The starting design was a 93-residue minibinder that met its target with two helices and the loop between them. The target was the sigma-24 subunit of an ECF subfamily RNA polymerase from Rhodocyclales. All structures and binding effects described here were computed with a model, and none was measured.

Target sequence: MPALEDQQDRLMAAVPNLRRYARALIGNRSRADDLVRDTLEYACSRTATRPCPQDIRPCLLGIMHQRYFAGGGREVSGGSPVRTSEASPVDAALQALPDEQRAILLLIVLERMTCEEVASVIGWSVASVIGSLSLGRDKLRTQLDTAARASLP

Starting design: STFQKFLVLAQDVFFGGAEDDEDPFERFDTPEGLRKLAKFLMLFGKMEDAYENRDVEAFEEAFEELLEVLEDAPKKSRKKLRKAHKKVVKELQ

The predicted pose of the binder on its target:
């Protein structure tokens, strides 16, 4: 097993991915950064007793997913009521999706996990991940169509 | 699966050039970008439905539209995607 310093380096190397995912998921930078810290603290506790696999990025994203929903998702984790009108049109469209559909879509599209990897790290069947992804993509498309019409001159 | 590998490759080609720590959605925050992203997502839905129903004609039609959306992508990337597409079509037949 790698030395503790090597494990901490691998965790720190994943921080940009965690931050990217958390910010897209939550839509509030302060709350997203809180989720990143919570995820890293949890992972560091686990690494001391049960180290992650060689490629820890999918594992950490899975931990972040579990921590987010264990805390009740956007509504309970104190997701800011920051209006999506301050965010980009794409961010606004993403925030209009149901929590689980948005989370799964971002793991696959943004973080480039396979449906099999997502199912493994969040404890779902592959079929359930595929179904949620399909619904999320369809809803996102509808939101983007609406945003595109609103931006016409 | 062959189809899932095809979808991942198509996403890589569409969102291409983004680093692991970059937000691949940011470049679509223009009216044209929003429409392009929406069309990409619509085509994925069409291809998923066609694959599930084993509708080869619908799958091919959606793929040709996808290639139009990806016309700005590097030729090498589009070649890889065509190869993956052929494997999916063989699986459907």
């Amino acid at each position: 097993m790698p030395a503790l310093e090597d494990q901490q380096d691998r965790l720190m190397a994943a921080v940009p991915n965690l931050r990217r995912y958390a910010r897209a998921l939550i839509g509030n930078r302060s709350r997203a950064d809180d989720l990143v810290r919570d995820t890293l603290e949890y992972a560091c506790s686990r690494t001391a007793t049960r180290p992650c696999p060689q490629d820890i990025r999918p594992c950490l994203l899975g931990i972040m997913h579990q921590r987010y929903f264990a805390g009740g998702g956007r509504e309970v984790s104190g997701g800011s009521p920051v209006r999506t009108s301050e965010a980009s049109p794409v961010d606004a469209a993403l925030q209009a999706l149901p929590d689980e559909q948005r989370a799964i879509l971002l793991l696959i599209v943004l973080e480039r996990m396979t449906c099999e990897e997502v199912a493994s790290v969040i404890g779902w069947s592959v079929a359930s991940v595929i179904g949620s992804l399909s619904l999320g993509r369809d809803k996102l498309r509808t939101q983007l169509d609406t945003a595109a019409r609103a931006s016409l001159p | 699966s062959t189809f899932q590998k095809f979808l991942v490759l198509a996403q890589d080609v569409f969102f291409g050039g983004a680093e692991d720590d970059e937000d691949p959605f940011e470049r679509f925050d223009t009216p044209e970008g929003l429409r392009k992203l929406a069309k990409f997502l619509m085509l994925f839905g069409k291809m998923e439905d066609a694959y599930e129903n084993r509708d080869v004609e619908a799958f091919e039609e959606a793929f040709e539209e996808l290639l139009e959306v990806l016309e700005d992508a590097p030729k090498k990337s589009r070649k890889k995607l065509r190869k993956a597409h052929k494997k999916v079509v063989k699986e459907l037949q």

On the binder's first helix, Q11 and F15 lay against target V109, and D12 formed a salt bridge with target R112. From the loop, F25 reached into a hydrophobic patch made of target V90, L94, L106, V109 and L110. The second helix laid L34, L37 and L41 across a surface that included target P89, V90, L140 and L144, while its E48 paired with target R137. Each mutant was built on the best design so far, called the reference, and compared with it.

The first mutant combined F25I, L37E and A38K, which, per the model, probably impaired recognition severely. No reliable complex emerged. The substitutions shrank the side chain in the hydrophobic patch, put an acid where leucine had covered target V90 and L144, and added a long, charged neighbor. Any of these could have spoiled the nonpolar fit.

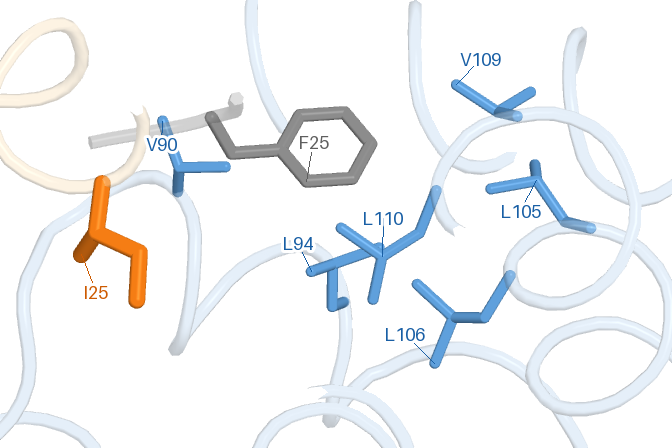
F25I overlaid on the earlier pose near target V90, L94, L106 and L110, with the old side chain gray, the new one orange and target residues blue. Each close-up shows one of several predicted models, with close polar atoms joined by dashes; the discussion ignores those that don't recur across predictions.

Q11N, on the first helix, was predicted to associate more readily than the reference. Glutamine had simply rested on target V109. Asparagine, one carbon shorter, kept that contact and added a hydrogen bond to the backbone of target I108, suggesting that its amide sat at a better distance. Elsewhere, binder V8 settled against target R112, and the backbone of binder A18 bonded to target R20. This mutant became the reference.

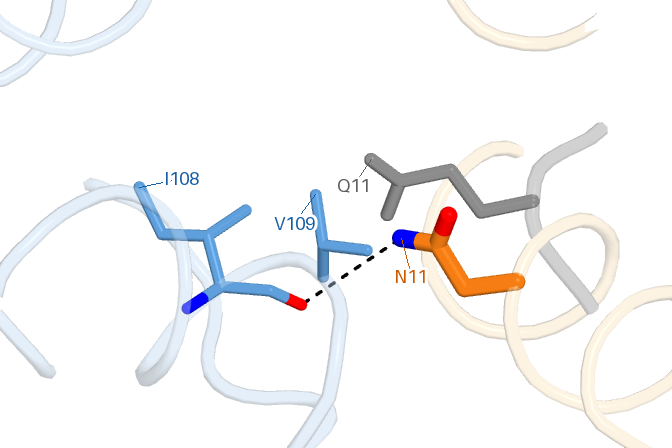
Q11N beside target I108 and V109.

For A18L, P31I and L41M together, the prediction was a large loss of affinity, and the model could not place the binder with confidence. A18 had supplied that backbone bond, P31 had touched target S151 from the start of the second helix, and L41 had nestled among target R137, L140 and R141. All the replacements were hydrophobic, so shape or backbone preference may have mattered, but their effects could not be separated.

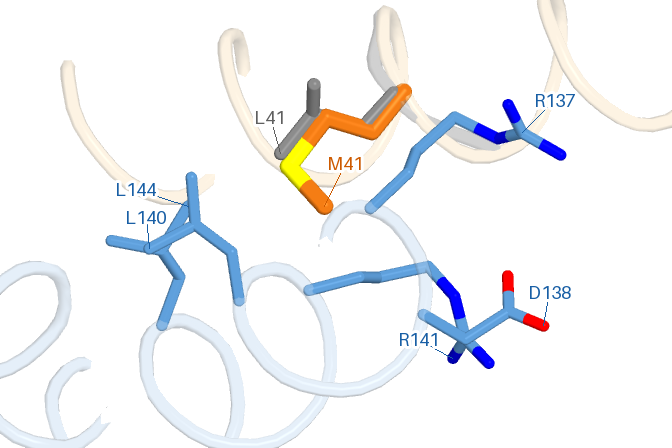
L41M laid onto the earlier pose, with target R137, L140, R141 and L144.

The Q4F mutant was expected to bind far less tightly than the reference, and it too lacked a dependable pose. Near the start of the first helix, glutamine had leaned on target T114 and hydrogen-bonded to the backbone of target C115. Phenylalanine cannot make that bond, and its rigid ring was probably a poor fit for this polar spot.

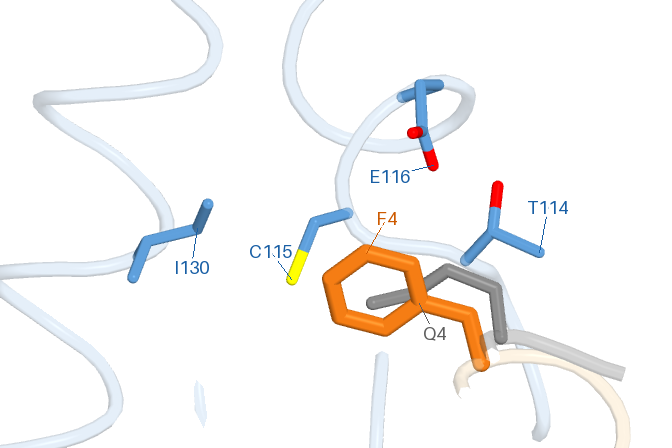
Q4F near target T114, C115 and E116.

A mutant carrying Q4S, D29N and E52F behaved in the model as an improved binder and became the reference. Serine stayed against target T114 and traded the bond to C115 for one to target E116, so position 4 did not need glutamine specifically. In the loop, N29 kept the aspartate's hydrogen bonds to target S88 and the V90 backbone while shedding its charge. F52 grazed target I130 from the second helix, where glutamate had made no lasting contact. The gain belonged to the set as a whole.

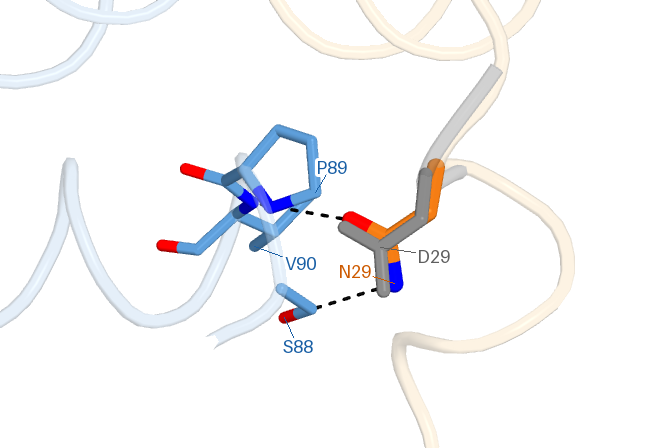
D29N alongside target S88, P89 and V90.

According to the model, P24I, F25H and L37R together probably did severe damage to recognition, leaving no trustworthy complex. P24 had sat against target R20 and L110, with F25 in the hydrophobic patch and L37 on target V90 and L144. A polar ring and a charged side chain would both be costly to bury there, and losing proline may have loosened the loop. As in the first mutant, positions 25 and 37 changed together, so neither could be blamed alone.

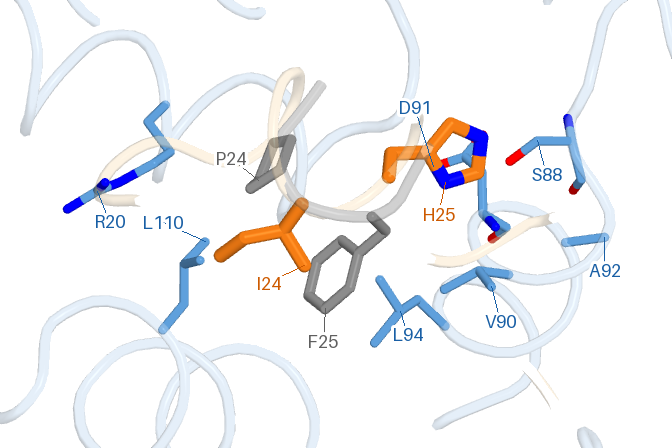
F25H and P24I superimposed on the earlier pose, near target R20, V90, L94 and L110.

With N11K, the binder was predicted to associate less readily than the reference. Lysine kept the bond to the target's I108 backbone and the contact with V109, and it even reached the backbone of target M113. However, binder A18 lost its bond to target R20. The local contacts did not explain the decline, though a long, positive side chain may be awkward so close to target R112.

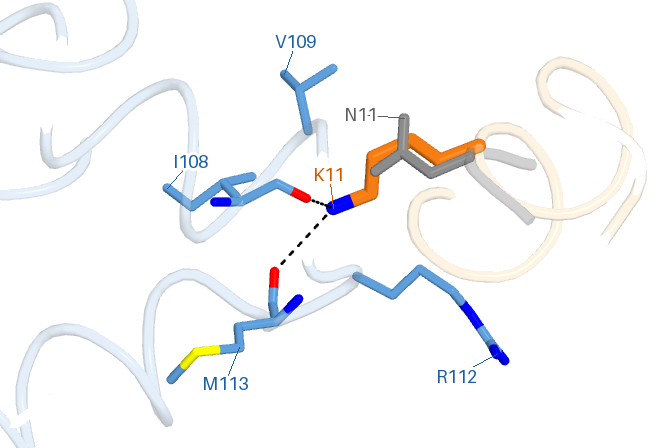
N11K among target I108, V109, R112 and M113.

The computed outcome for D12E, D21S and N29Q was essentially no change in affinity, and the reference stayed. E12 only brushed target R112, where aspartate had formed a salt bridge, and S21 gave up a salt bridge to target R19. Q29 preserved the hydrogen bonds to target S88 and V90, while binder F25 slipped off target L110. Unless the effects offset one another, neither salt bridge contributed much.

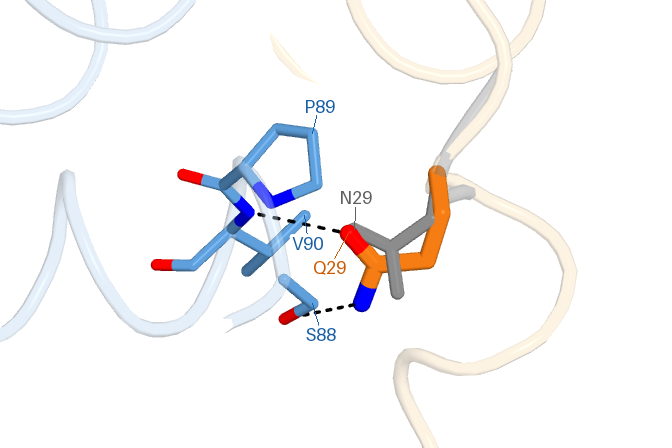
N29Q next to target S88, P89 and V90.

The E22D mutant was expected to bind about as tightly as the reference and was not kept. In the loop, glutamate had paired with target R23 and R29, whereas the shorter aspartate paired with target R19. Binder N29 also lost its bond to target S88. With several arginines nearby, an acid of either length could apparently find a partner.

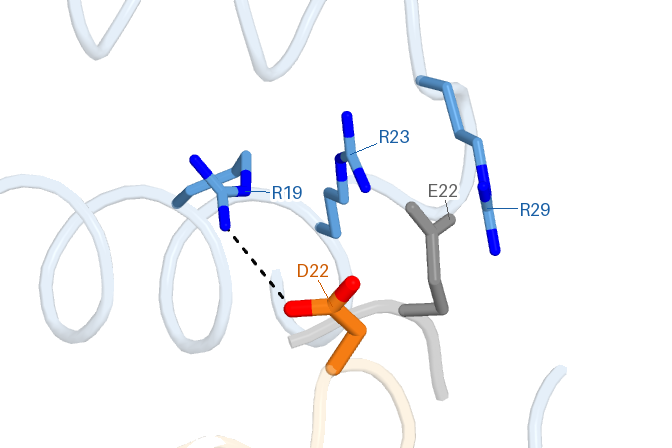
E22D with target R19, R23 and R29.

F15L, at the end of the first helix, behaved as a stronger binder in the prediction. Phenylalanine had rested on target V109, and leucine contacted both V109 and target R112. The smaller, branched side chain may have fitted between them more easily than a flat ring. Binder S1 gained a hydrogen bond to target E116, and binder A18 lost its bond to target R20, which suggested that this bond was dispensable. The mutant took over as the reference.

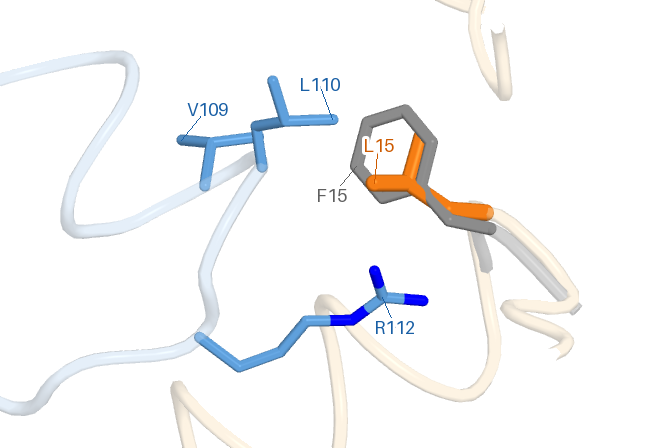
F15L beside target V109, L110 and R112.

Per the model, the combination of L7E, M42E and F44M probably enhanced recognition, and it was carried forward. Leucine at position 7 had made no steady contact, but glutamate reached from the first helix to form a salt bridge with target R137. On the second helix, E42 lay against target R141 as methionine had, while M44 largely gave up the phenylalanine's contacts with target L133 and R137. Acids plausibly suited this arginine-rich surface, although no substitution was tested alone.

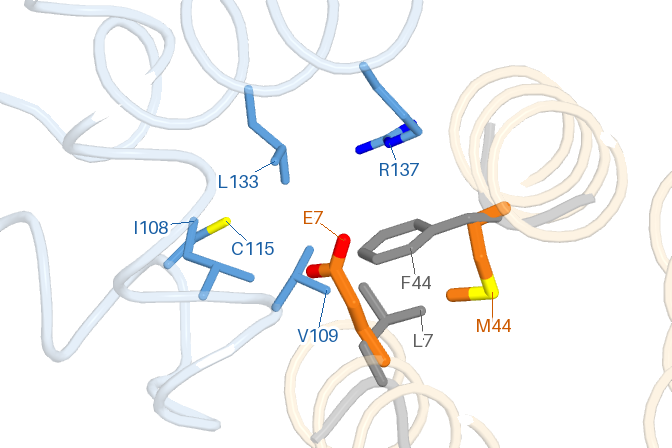
F44M and L7E around target L133 and R137.

The mutant with E7A, F28Y and L41F was predicted to associate about as readily as the reference, which remained in place. Alanine removed the new salt bridge, and Y28 skimmed target V90 much as phenylalanine had. F41 kept target R137 and L140, left R141 and reached V109 and L144, while binder L15 lost touch with target L110. Either the broader packing made up for the salt bridge, or that bridge mattered less than it appeared to.

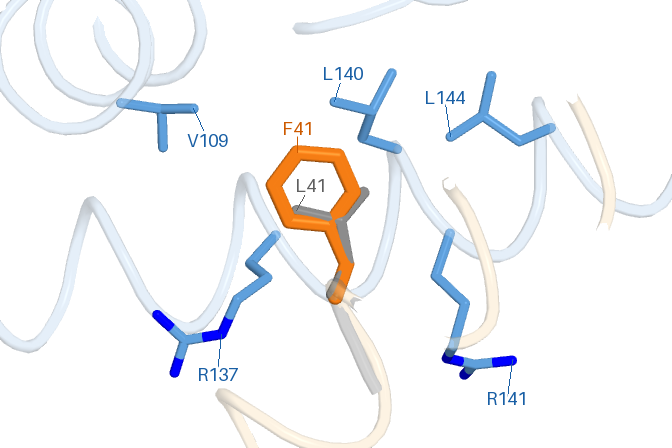
L41F among target V109, R137, L140, R141 and L144.

For D12N, E19D and R35M, the model forecast no real change in affinity, and the set was not adopted. N12 replaced the salt bridge to target R112 with a hydrogen bond, hinting that a neutral polar group could serve. D19 bonded to target R20 through its backbone, where glutamate had made only glancing contact. On the second helix, M35 stayed at the fringe near target A148, like the arginine before it.

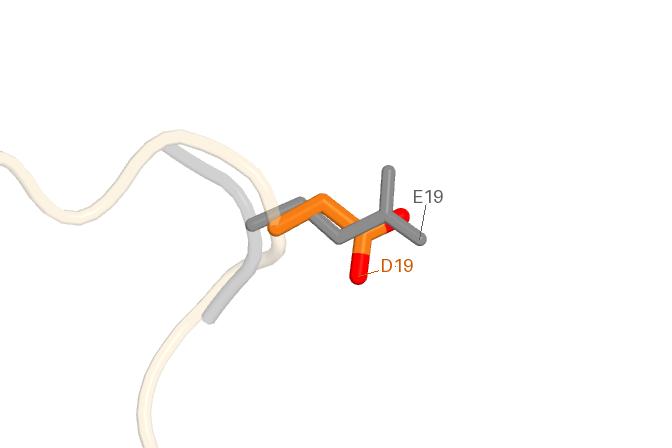
E19D, with no target residue close enough to be drawn.

V8W, N11I and D12W together gave a binder expected to hold the target far less tightly, with no credible pose. V8 had fitted against target R112 and T114, N11 had bonded to the target's I108 backbone, and D12 had paired with R112. Two tryptophans on neighboring turns probably crowded this face of the first helix, and isoleucine could not replace the asparagine's hydrogen bond.

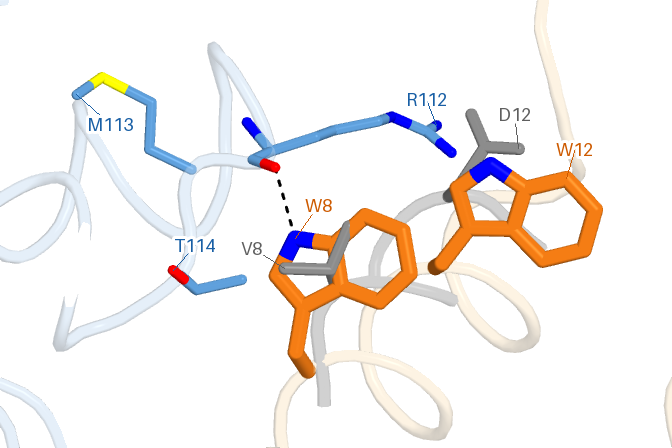
V8W and D12W near target R112, M113 and T114.

E19F behaved in the model as an equivalent binder, leaving the reference unchanged. Glutamate had only flanked target N17 and R20, and phenylalanine bonded to R20 through its backbone, as aspartate had. Because that bond needs no particular side chain, this loop position seemed to care little about charge or size.

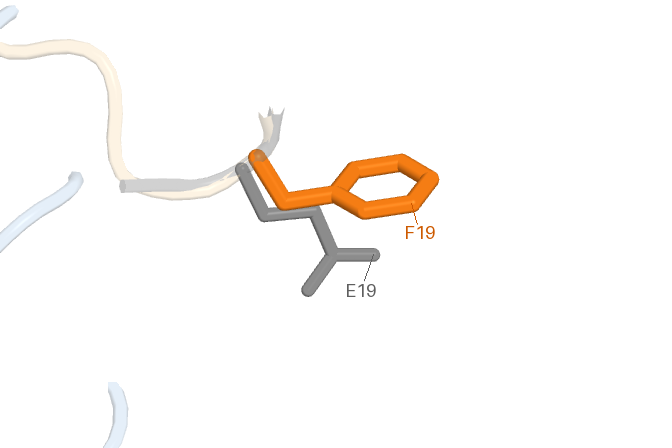
E19F, with no target residue near enough to appear.

Per the model, R35H probably left recognition intact, and it was not retained. Arginine had made slight contact with target A148 and L152, and histidine brushed only A148. Like the earlier methionine, it suggested that this edge of the second helix contributed little.

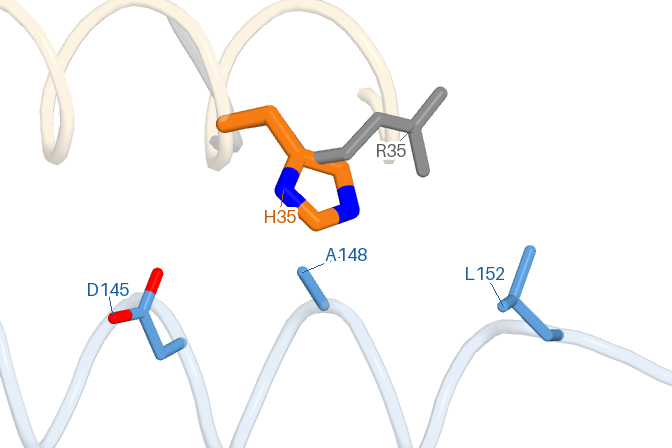
R35H near target D145, A148 and L152.

The best design overall carried Q4S, L7E, Q11N, F15L, D29N, M42E, F44M and E52F. Its interface was modelled with confidence, and it was predicted to bind far better than the starting design.

Final design: STFSKFEVLANDVFLGGAEDDEDPFERFNTPEGLRKLAKFLELMGKMEDAYFNRDVEAFEEAFEELLEVLEDAPKKSRKKLRKAHKKVVKELQ

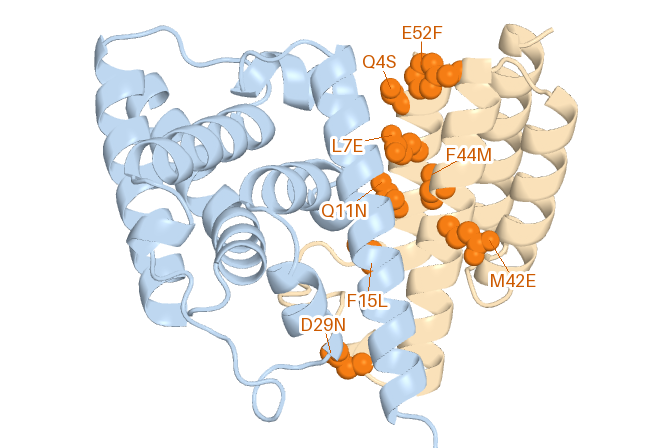
The whole final complex, with the target pale blue, the binder pale orange and the side chains that differ from the start shown as orange spheres.

For this target, the predictions favor a hydrophobic center, with binder F25 in the patch around target V90, L94, L106 and L110, L37 on target V90 and L144, and leucine, or possibly phenylalanine, at position 41. They argue against polar or charged replacements at 25 and 37, though those were only tried alongside other substitutions.

On the first helix, they favor compact side chains: a polar residue such as serine at 4, valine at 8, asparagine at 11 to meet the target's I108 backbone, and leucine at 15 against target V109 and R112. The things to avoid are phenylalanine at 4, lysine at 11 and, probably, bulky rings at 8 and 12.

Around the edges, the favored design uses an amide at binder position 29 for the target's V90 backbone and acids at 7, 12, 22, 42 and 48 facing target arginines, although no single salt bridge was shown to be essential. Binder positions 19 and 35 appear to leave the most freedom.